Fitting an antibody to a ParB/Sulfiredoxin domain

The surface this antibody covers is a patchwork of helix, strand and loop. On one side, a helix presents leucines, a serine and a histidine. On the other, strands offer a largely nonpolar stretch of prolines, valines and isoleucine, with lysines and a glutamine nearby. The patch belongs to a ParB/Sulfiredoxin domain-containing protein from Cyanobacteriota, and the binder is an antibody Fv made of a VH and a VL chain. Every structure and binding outcome here is computed, and none has been measured.

Target sequence: MDIETVPVKMSDIRIPKRSELNELKIRALENSPNSLSSLLHDKKEPIVLYRGTRPYEICNGRHRIYLAAQQGIKVIPAGFN

Starting antibody: VH: QVQLQQSGPRLVRPSQTLSLTCAISGDSISKRLVSWSWIRQSPSRGLEWLGRTGYSSWVENKYAVSVESRITVNPDTSRNQFTLQLNSVTPEDTALYYCARNGDGSVFYDYFLYWGQGTLVTVSS VL: QSALTQPASVSGSPGQSITISCTGTSSDVRRLYFVHWYQQHPDKAPKVLLYENSERASGVSSRFSGSKSGNTASLTISGLQAEDQADYHCQSYDSDYNSVFGGGTKLTVL

Modelled complex:
Amino acid sequence: MDIETVPVKMSDIRIPKRSELNELKIRALENSPNSLSSLLHDKKEPIVLYRGTRPYEICNGRHRIYLAAQQGIKVIPAGFN
Amino acid sequence: QVQLQQSGPRLVRPSQTLSLTCAISGDSISKRLVSWSWIRQSPSRGLEWLGRTGYSSWVENKYAVSVESRITVNPDTSRNQFTLQLNSVTPEDTALYYCARNGDGSVFYDYFLYWGQGTLVTVSS
Amino acid sequence: QSALTQPASVSGSPGQSITISCTGTSSDVRRLYFVHWYQQHPDKAPKVLLYENSERASGVSSRFSGSKSGNTASLTISGLQAEDQADYHCQSYDSDYNSVFGGGTKLTVL
């Protein structure tokens, strides 16, 4: 079942520090044959945020959001849990 | 100052390949967070986005469904330019062609901040 | 038939305010989460006026404002001036994030 995504500003998301993340997952994404933009668009693995507070906490896609933030991306497609 | 300068032929015969070039100054084709697009305009269809390229490790190449079987957009890092190739053209491809760069940081939700001057291409026998 | 519907033409007199609409009509674009607006004078490339619904591009007069409600976005030009006579285009996206444009609106200042 596809989660509907909407544009969400990176400034509204709590960006995890690298110390909160799995280094193997970061390296796998950095070495992926797929572009970061295609990974962030992936309808099978959408970015999902929790409602409730600002900034939003991340339900799915913490490592992808971390890398997007490092690249200076300002708006991403994300759904809400 | 980012400037986009277009070049290419103004007349193409049906079934041939339309080829256009967009030369970039004041910016780099290899910039990680930008996309480089071709957009065309005709009286019957208005503005029509055709496709984009980007630096492949950061930005996905994409093409409009209406032309995806015939189109290629290629970067040329050595000349700081990008090209459009549209194969098997018909008179329906007659249009004013623009190259464009997106706004900074908006690669998922492109809007077109810098535009070339336009190249009118007629497809006719 | 564009996935984004704009009126073909609108007109107004100097000093008046006018509004140009942009409505998503297909299932792919019915939810207009971001809409961008372009002004195009004769024989010139389009120029972005508003991006992300309501943000004015650098150098754009505050007479230009944007809003969105449901499946319709609006560009409002207040204090209409002769140089506002131009074509206006809206842009949004299909479900695969491919850019789509409205059919354009010719504004005549009388």
């Amino acid at each position: 079942m596809d989660i509907e995504t909407v544009p969400v500003k990176m400034s509204d998301i709590r960006i995890p520090k690298r110390s909160e993340l799995n280094e193997l997952k970061i390296r796998a994404l950095e070495n992926s044959p797929n572009s970061l933009s295609s990974l962030l668009h992936d309808k099978k693995e959408p970015i999902v945020l929790y409602r409730g507070t600002r900034p939003y906490e991340i339900c799915n896609g913490r490592h992808r959001i971390y890398l997007a933030a490092q690249q200076g991306i300002k708006v991403i497609p994300a759904g809400f849990n | 100052q980012v400037q986009l300068q277009q070049s290419g032929p103004r007349l193409v015969r049906p079934s041939q390949t339309l080829s256009l070039t967009c030369a970039i100054s004041g910016d780099s084709i290899s910039k990680r967070l930008v996309s480089w697009s071709w957009i065309r305009q005709s009286p019957s269809r208005g503005l029509e986005w055709l496709g984009r390229t980007g630096y492949s490790s950061w930005v996905e190449n994409k093409y409009a469904v209406s032309v995806e079987s015939r189109i290629t957009v290629n970067p040329d890092t050595s000349r700081n330019q990008f090209t459009l190739q549209l194969n098997s053209v018909t008179p329906e491809d007659t249009a004013l062609y623009y190259c464009a760069r997106n706004g900074d940081g908006s690669v998922f939700y492109d809007y077109f901040l810098y535009w070339g001057q336009g190249t009118l291409v007629t497809v006719s026998s | 038939q564009s996935a984004l519907t704009q009126p073909a033409s609108v007109s107004g007199s100097p000093g008046q305010s006018i509004t140009i609409s942009c409505t998503g009509t297909s299932s792919d674009v019915r939810r207009l989460y971001f809409v961008h607006w372009y002004q195009q004078h004769p024989d010139k490339a389009p120029k972005v006026l508003l991006y992300e619904n309501s943000e004015r591009a650098s150098g754009v007069s505050s007479r230009f404002s944007g809003s969105k409600s449901g499946n319709t976005a609006s560009l409002t030009i207040s204090g209409l001036q002769a140089e506002d006579q131009a074509d206006y285009h809206c842009q949004s996206y299909d479900s695969d994030y491919n850019s789509v444009f409205g059919g354009g609106t010719k504004l005549t200042v009388l």

Residues are numbered sequentially along each chain, without a standard antibody scheme. Each design makes one or more swaps in the template, meaning the best design so far, and is compared with it. The starting antibody is the first template.

Does swapping VH Glu60 to Asn make the antibody bind more tightly or more loosely?

Result: More loosely, the prediction says. Glu60, in CDR-H2, only grazes target Ser35, Ser37 and Ser38. With the shorter, neutral Asn, the antibody cannot be placed reliably on the target. Such light contacts do not explain the loss, and the template keeps Glu60.

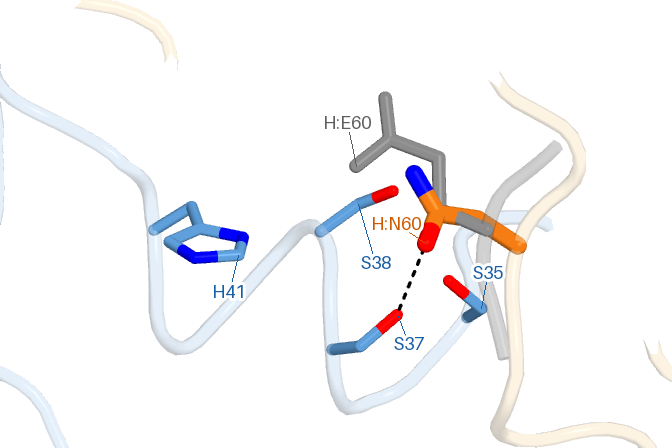
VH Glu60 to Asn, with the old side chain in gray, the new one in orange, and target Ser35, Ser37, Ser38 and His41 in blue. Each close-up shows one of several predicted models, with close polar atoms joined by dashes; only those that persist from model to model count as bonds in the text.

Is binding up, down or flat after VH Arg32 to Glu?

Result: Predicted binding is down. Arg32, in CDR-H1, hydrogen bonds to target Gln71, while the Glu version has no dependable bound structure. Glu is shorter, oppositely charged and unable to donate a hydrogen bond as Arg does, so it may fail to hold that link. Arg32 stays.

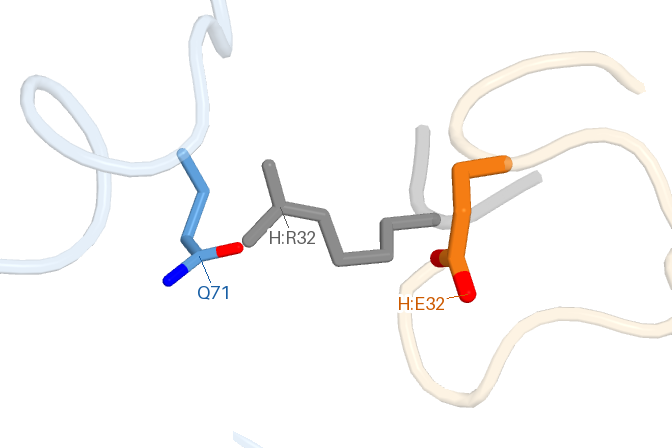
VH Arg32 to Glu, beside target Gln71.

Would VH Phe108 to Tyr make the binder better?

Result: Probably not; it is predicted to be worse. Phe108, in CDR-H3, nestles among target Ser37, Leu40, His41, Ile73, Ile76 and Pro77, bridging helix and strand. Tyr adds a hydroxyl that may be costly to bury in this mostly nonpolar spot, though the variant's position is too uncertain to tell. The template is unchanged.

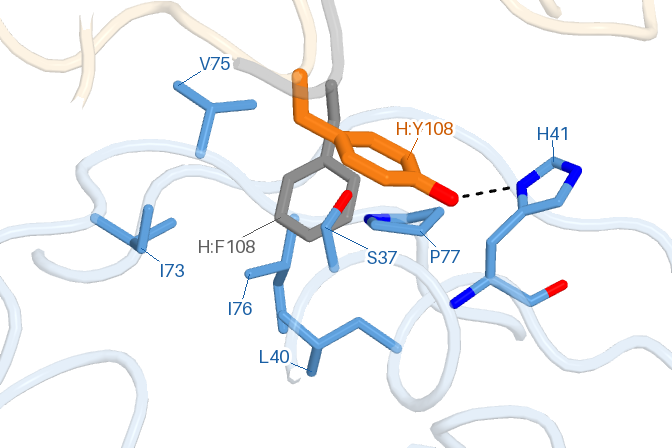
VH Phe108 to Tyr, among target Ser37, Leu40, His41, Ile73, Val75, Ile76 and Pro77.

Would you keep or drop a design combining VH Leu33 to Ala, VH Phe108 to Tyr and VH Tyr109 to Trp?

Result: Either way; computed binding hardly shifts. In CDR-H1, Leu33 rests on target Gln71 and Gly72, whereas Ala meets Ile73. In CDR-H3, Tyr108 retains only target Ser37 and His41, and Trp109 covers target Pro7, Val75 and Pro77 just as Tyr does. VL Tyr97 also loses target Pro77. The companion swaps may offset the cost of Tyr108, but their effects cannot be separated. None is carried forward.

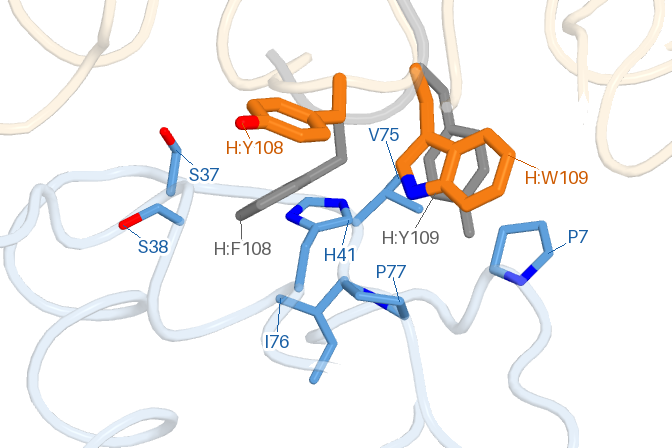
VH Phe108 to Tyr and VH Tyr109 to Trp, with target residues including Pro7, Ser37, His41, Val75 and Pro77.

Does VH Val59 to Tyr weaken or strengthen the association?

Result: Neither, as modelled. Val59, in CDR-H2, brushes target Ser37, and the larger Tyr finds no lasting partner. Next door, VH Trp58 gains a backbone hydrogen bond to target Ser37 and settles against Ser37 and Leu40, but the backbone hydrogen bond between VH Gly105 and target Lys74 disappears. These changes may cancel, and Val59 stays.

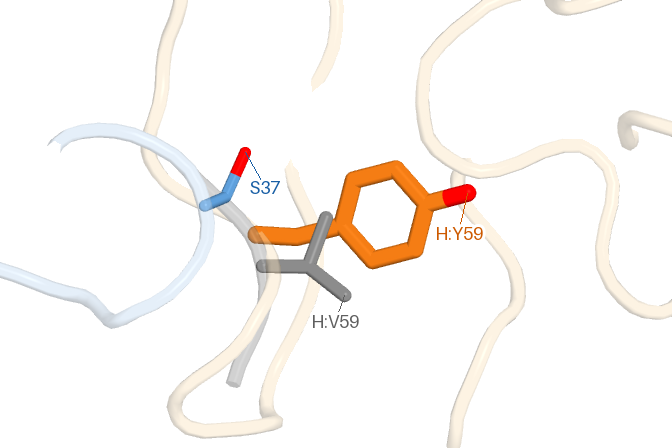
VH Val59 to Tyr, near target Ser37.

With VL Glu52 to Arg, is the antibody's grip tighter or looser than the template's?

Result: Looser, by prediction. Glu52, in CDR-L2, lies just within reach of target Val75, and the Arg version yields no trustworthy complex. That faint contact explains little, although a positive charge may be unwelcome on a surface bearing target Lys9 and Lys74. The swap is dropped.

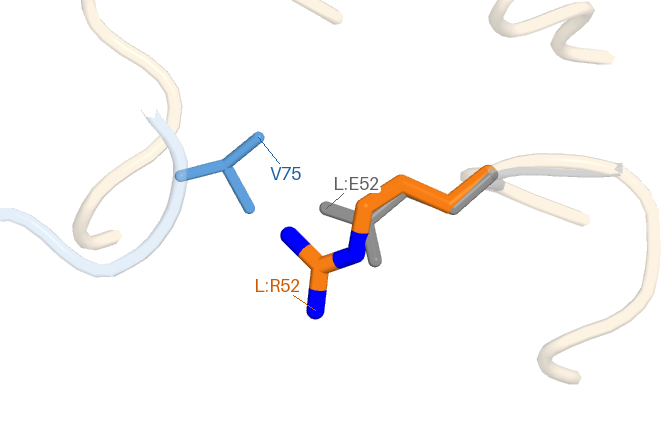
VL Glu52 to Arg near target Val75, with the variant laid onto the template's pose.

Up, down or flat: where does binding go after VH Arg52 to Ser?

Result: Flat, in the computation. Neither side chain at this CDR-H2 position holds on to the target. Elsewhere, VH Arg32 gains a hydrogen bond to the backbone of target Gln71, and the backbone of VL Ser95 gains one to target Lys43, while VH Gly105 loses its bond to target Lys74. The long Arg seems dispensable, but removing it brings no advantage, so the template stands.

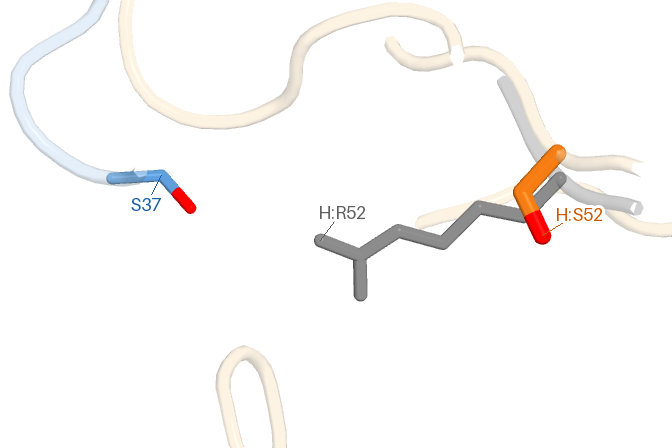
VH Arg52 to Ser, shown with target Ser37.

Would VL Asp96 to Tyr improve the binder?

Result: Probably not; predicted binding looks unchanged. Asp96, in CDR-L3, forms a salt bridge with target Lys43, which Tyr gives up without finding a contact of its own. Meanwhile VH Leu33 reaches target Ile73, and VH Trp58 reaches target Leu40 and Ala68. Either the salt bridge is worth little or the new packing makes up for it. Asp96 stays.

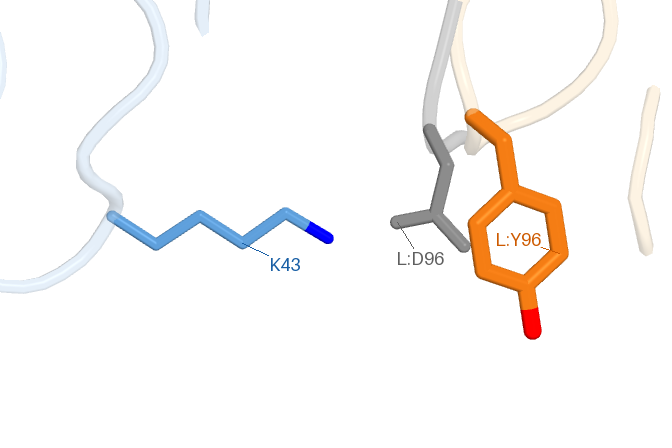
VL Asp96 to Tyr, beside target Lys43.

Is VH Tyr109 to Arg a swap to keep or to drop?

Result: Drop it; binding is expected to suffer. Tyr109 lies against target Pro7, Val75 and Pro77, and with Arg no convincing binding arrangement emerges. Aromatic rings pack well on proline, and Trp preserves these contacts in the earlier combined design. This patch therefore seems to prefer a broad ring to a flexible, charged chain.

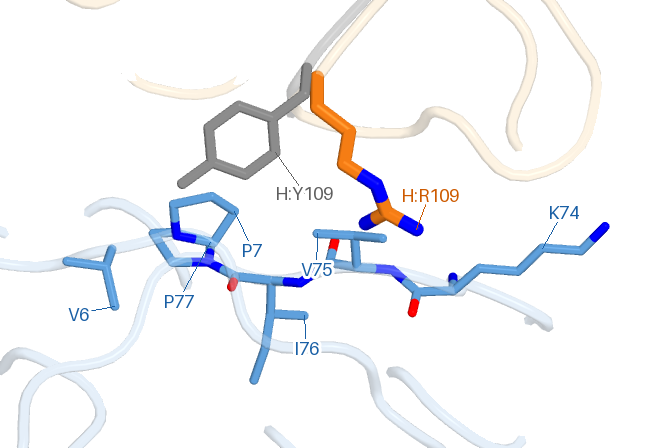
VH Tyr109 to Arg, laid onto the template's pose, with target residues including Pro7, Val75 and Pro77.

Does VH Asp104 to Glu strengthen the association or weaken it?

Result: It strengthens the predicted association. Both acids at this CDR-H3 position only skim target Lys74. Further along the loop, VH Val107 takes up a contact with target Ile73 as VH Phe108 lets it go. The extra methylene may adjust how the loop sits while preserving its charge, though the contacts give no clear cause. Glu104 enters the template.

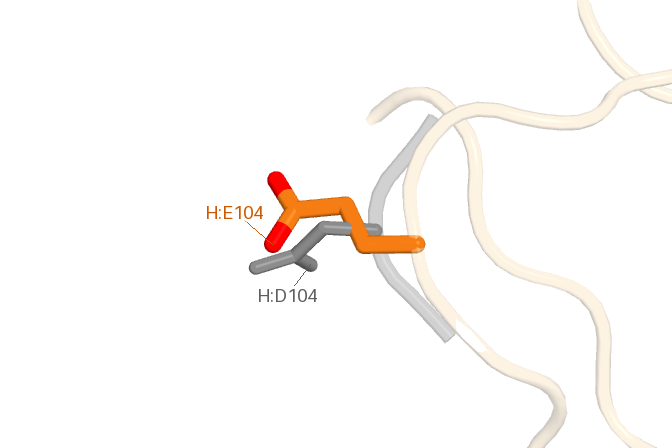
VH Asp104 to Glu, with no target residue close enough to be drawn.

Does the design with VH Ser106 to Asn bind more tightly or more loosely?

Result: More tightly, according to the model. Ser106, also in CDR-H3, has no regular partner, while Asn just reaches target Val75. The larger change is at VH Trp58, which now presses against target Ser37, Leu40 and Ala68. VH Val107 loses target Ile73, and VL Asp96 loses its salt bridge to target Lys43. The benefit may be indirect, coming from better seating against the helices. Asn106 is carried forward.

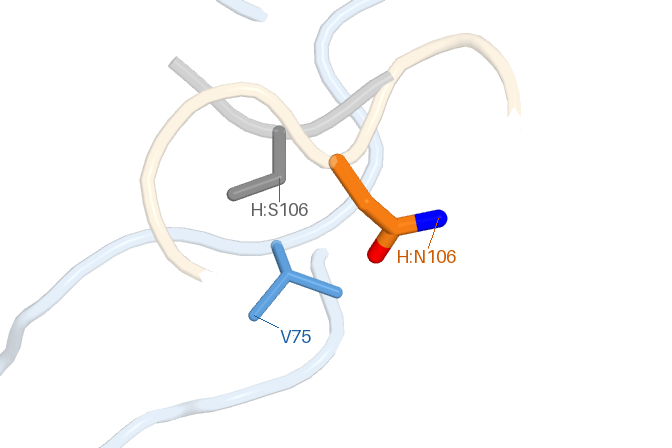
VH Ser106 to Asn, near target Val75.

Is binding up, down or flat after VH Asn106 to Pro, VL Phe34 to Leu and VL Ser54 to Asp together?

Result: Down, and by a large predicted margin. In the template, VH Asn106 brushes target Val75, VL Phe34 in CDR-L1 covers target Pro7, Lys9 and Val75, and VL Ser54 in CDR-L2 makes no lasting contact. The variant cannot be positioned with any certainty. Proline restricts the backbone and could distort CDR-H3 beside VH Gly105, but this design alone cannot assign blame. The template stays as it is.

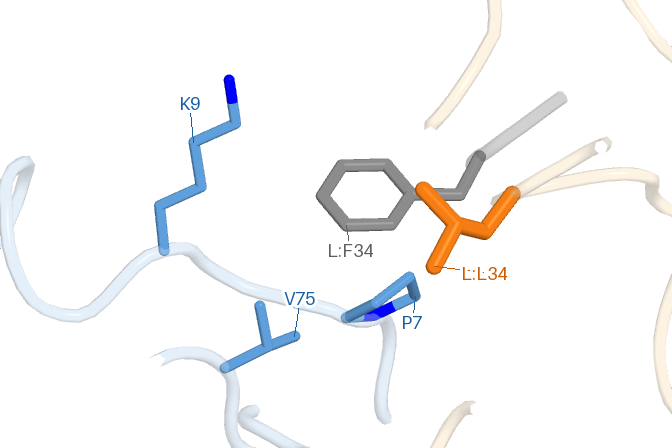
VL Phe34 to Leu within the combined design, with target Pro7, Lys9 and Val75.

Would VL Phe34 to Leu on its own make the binder better?

Result: Probably, yes; computed binding improves. Leu covers the same target residues as Phe, namely Pro7, Lys9 and Val75. VH Tyr109 extends its packing to target Ile76, while VL Glu55 loses a salt bridge with target Lys9. A smaller nonpolar side chain may let the antibody settle more snugly on the strands. Leu34 joins the template, and it is unlikely to explain the previous loss by itself.

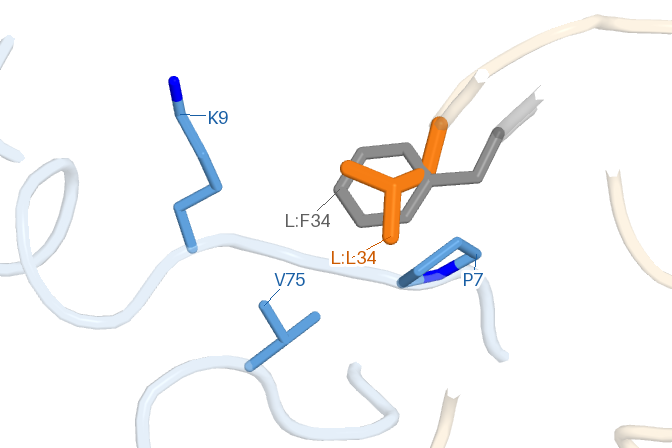
VL Phe34 to Leu as a single swap, with target Pro7, Lys9 and Val75.

Would you keep VH Trp58 to Gln or drop it?

Result: Drop it; modelled binding suffers. In this template, Trp58 of CDR-H2 spreads over target Leu36, Ser37, Leu40, Ala68, Gln71 and Ile73. Gln offers only a hydrogen bond to target Gln71. VH Arg32 also loses its own bond to that residue, and VH Phe108 slips off target Ile76 and Pro77. A polar link seems a poor replacement for a wide ring on this largely nonpolar surface.

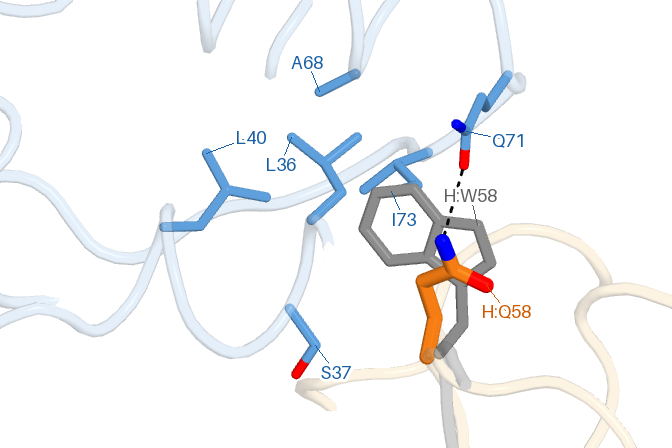
VH Trp58 to Gln, with target Leu36, Ser37, Leu40, Ala68, Gln71 and Ile73.

On the current template, does VH Phe108 to Tyr weaken or strengthen the association?

Result: It greatly weakens the predicted association. Tyr hydrogen bonds to both the side chain and the backbone of target Ser37, and still lies against Ser37, Leu40, His41 and Pro77. However, it lacks Phe's contacts with target Ile73 and Ile76. Those also vanish in the earlier combination that comes out level, so the cost seems to depend on the surrounding residues. Here the new hydrogen bonds apparently cannot repay it, and Phe108 stays.

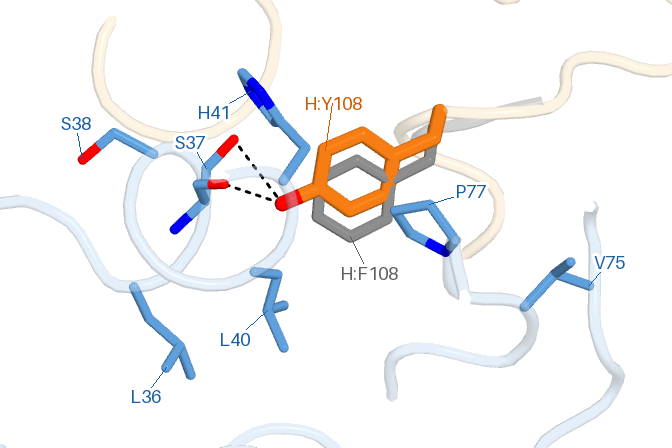
VH Phe108 to Tyr, with target residues including Ser37, Leu40, His41 and Pro77.

Do VL Arg30 to Lys, VL Ser54 to Asp and VL Tyr97 to His together make binding tighter or looser?

Result: Tighter, as computed. VL position 30, in CDR-L1, has no stable contact with either side chain. VL Asp54 edges up to target Lys9, where opposite charges may help. In CDR-L3, Tyr97 leans on target His41 and Pro77, whereas His sits against target Thr5 and hydrogen bonds to its backbone. No single swap can take the credit, and all three are kept. With Leu34 and Asp54 both accepted in VL, VH Pro106 becomes the likeliest cause of the large loss in their earlier combination.

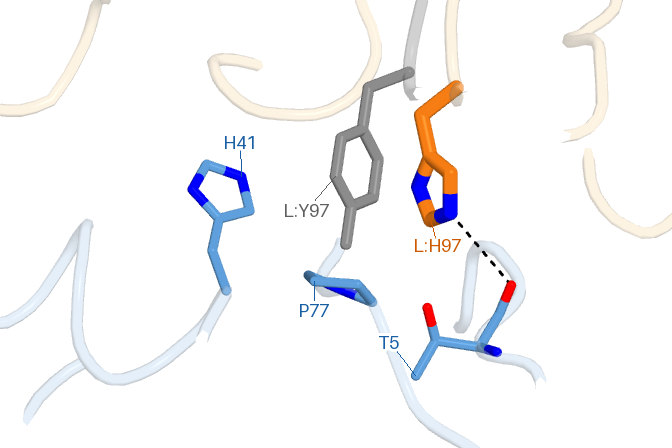
VL Tyr97 to His, with target Thr5, His41 and Pro77.

This design is the best overall, and it is predicted to bind far better than the starting antibody, with a confidently modelled interface. In VH it carries Asp104 to Glu and Ser106 to Asn. In VL it carries Arg30 to Lys, Phe34 to Leu, Ser54 to Asp and Tyr97 to His.

Final antibody: VH: QVQLQQSGPRLVRPSQTLSLTCAISGDSISKRLVSWSWIRQSPSRGLEWLGRTGYSSWVENKYAVSVESRITVNPDTSRNQFTLQLNSVTPEDTALYYCARNGEGNVFYDYFLYWGQGTLVTVSS VL: QSALTQPASVSGSPGQSITISCTGTSSDVKRLYLVHWYQQHPDKAPKVLLYENDERASGVSSRFSGSKSGNTASLTISGLQAEDQADYHCQSYDSDHNSVFGGGTKLTVL

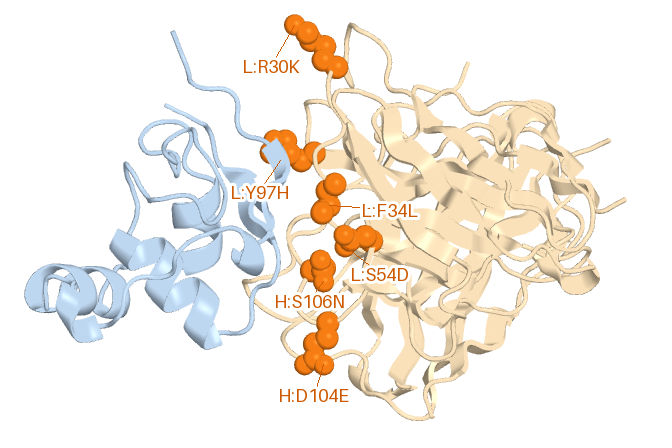
The whole final complex, with the target in pale blue, the antibody in pale orange and the side chains that differ from the start as orange spheres.

So what does this target want from a binder? The predictions favor an aromatic core: Phe at VH 108 between target Leu40, Ile73 and Ile76, Trp at VH 58 across the helical face, and a ring such as Tyr at VH 109 over target Pro7, Val75 and Pro77. Beside that core, at VL 34, they prefer the smaller Leu to Phe.

Around the edge, the favored design uses well-placed polar groups. VH Arg32 bonds to target Gln71, the backbone of VH Gly105 pairs with that of target Lys74, and VL His97 bonds to target Thr5. Acidic residues at VL 52 and 54 sit near target Lys9. Glu at VH 104 and Asn at VH 106 each improve predicted binding with little direct contact, so modest swaps next to the core are worth exploring.

The predictions argue against putting polar or charged chains in place of the core rings, adding a hydroxyl at VH 108, reversing the charge at VH 32 or VL 52, swapping VH Glu60 to Asn and, less certainly, placing proline at VH 106. Salt bridges at the rim can be lost while predicted binding improves, so on this surface the nonpolar packing appears to be the first thing to protect.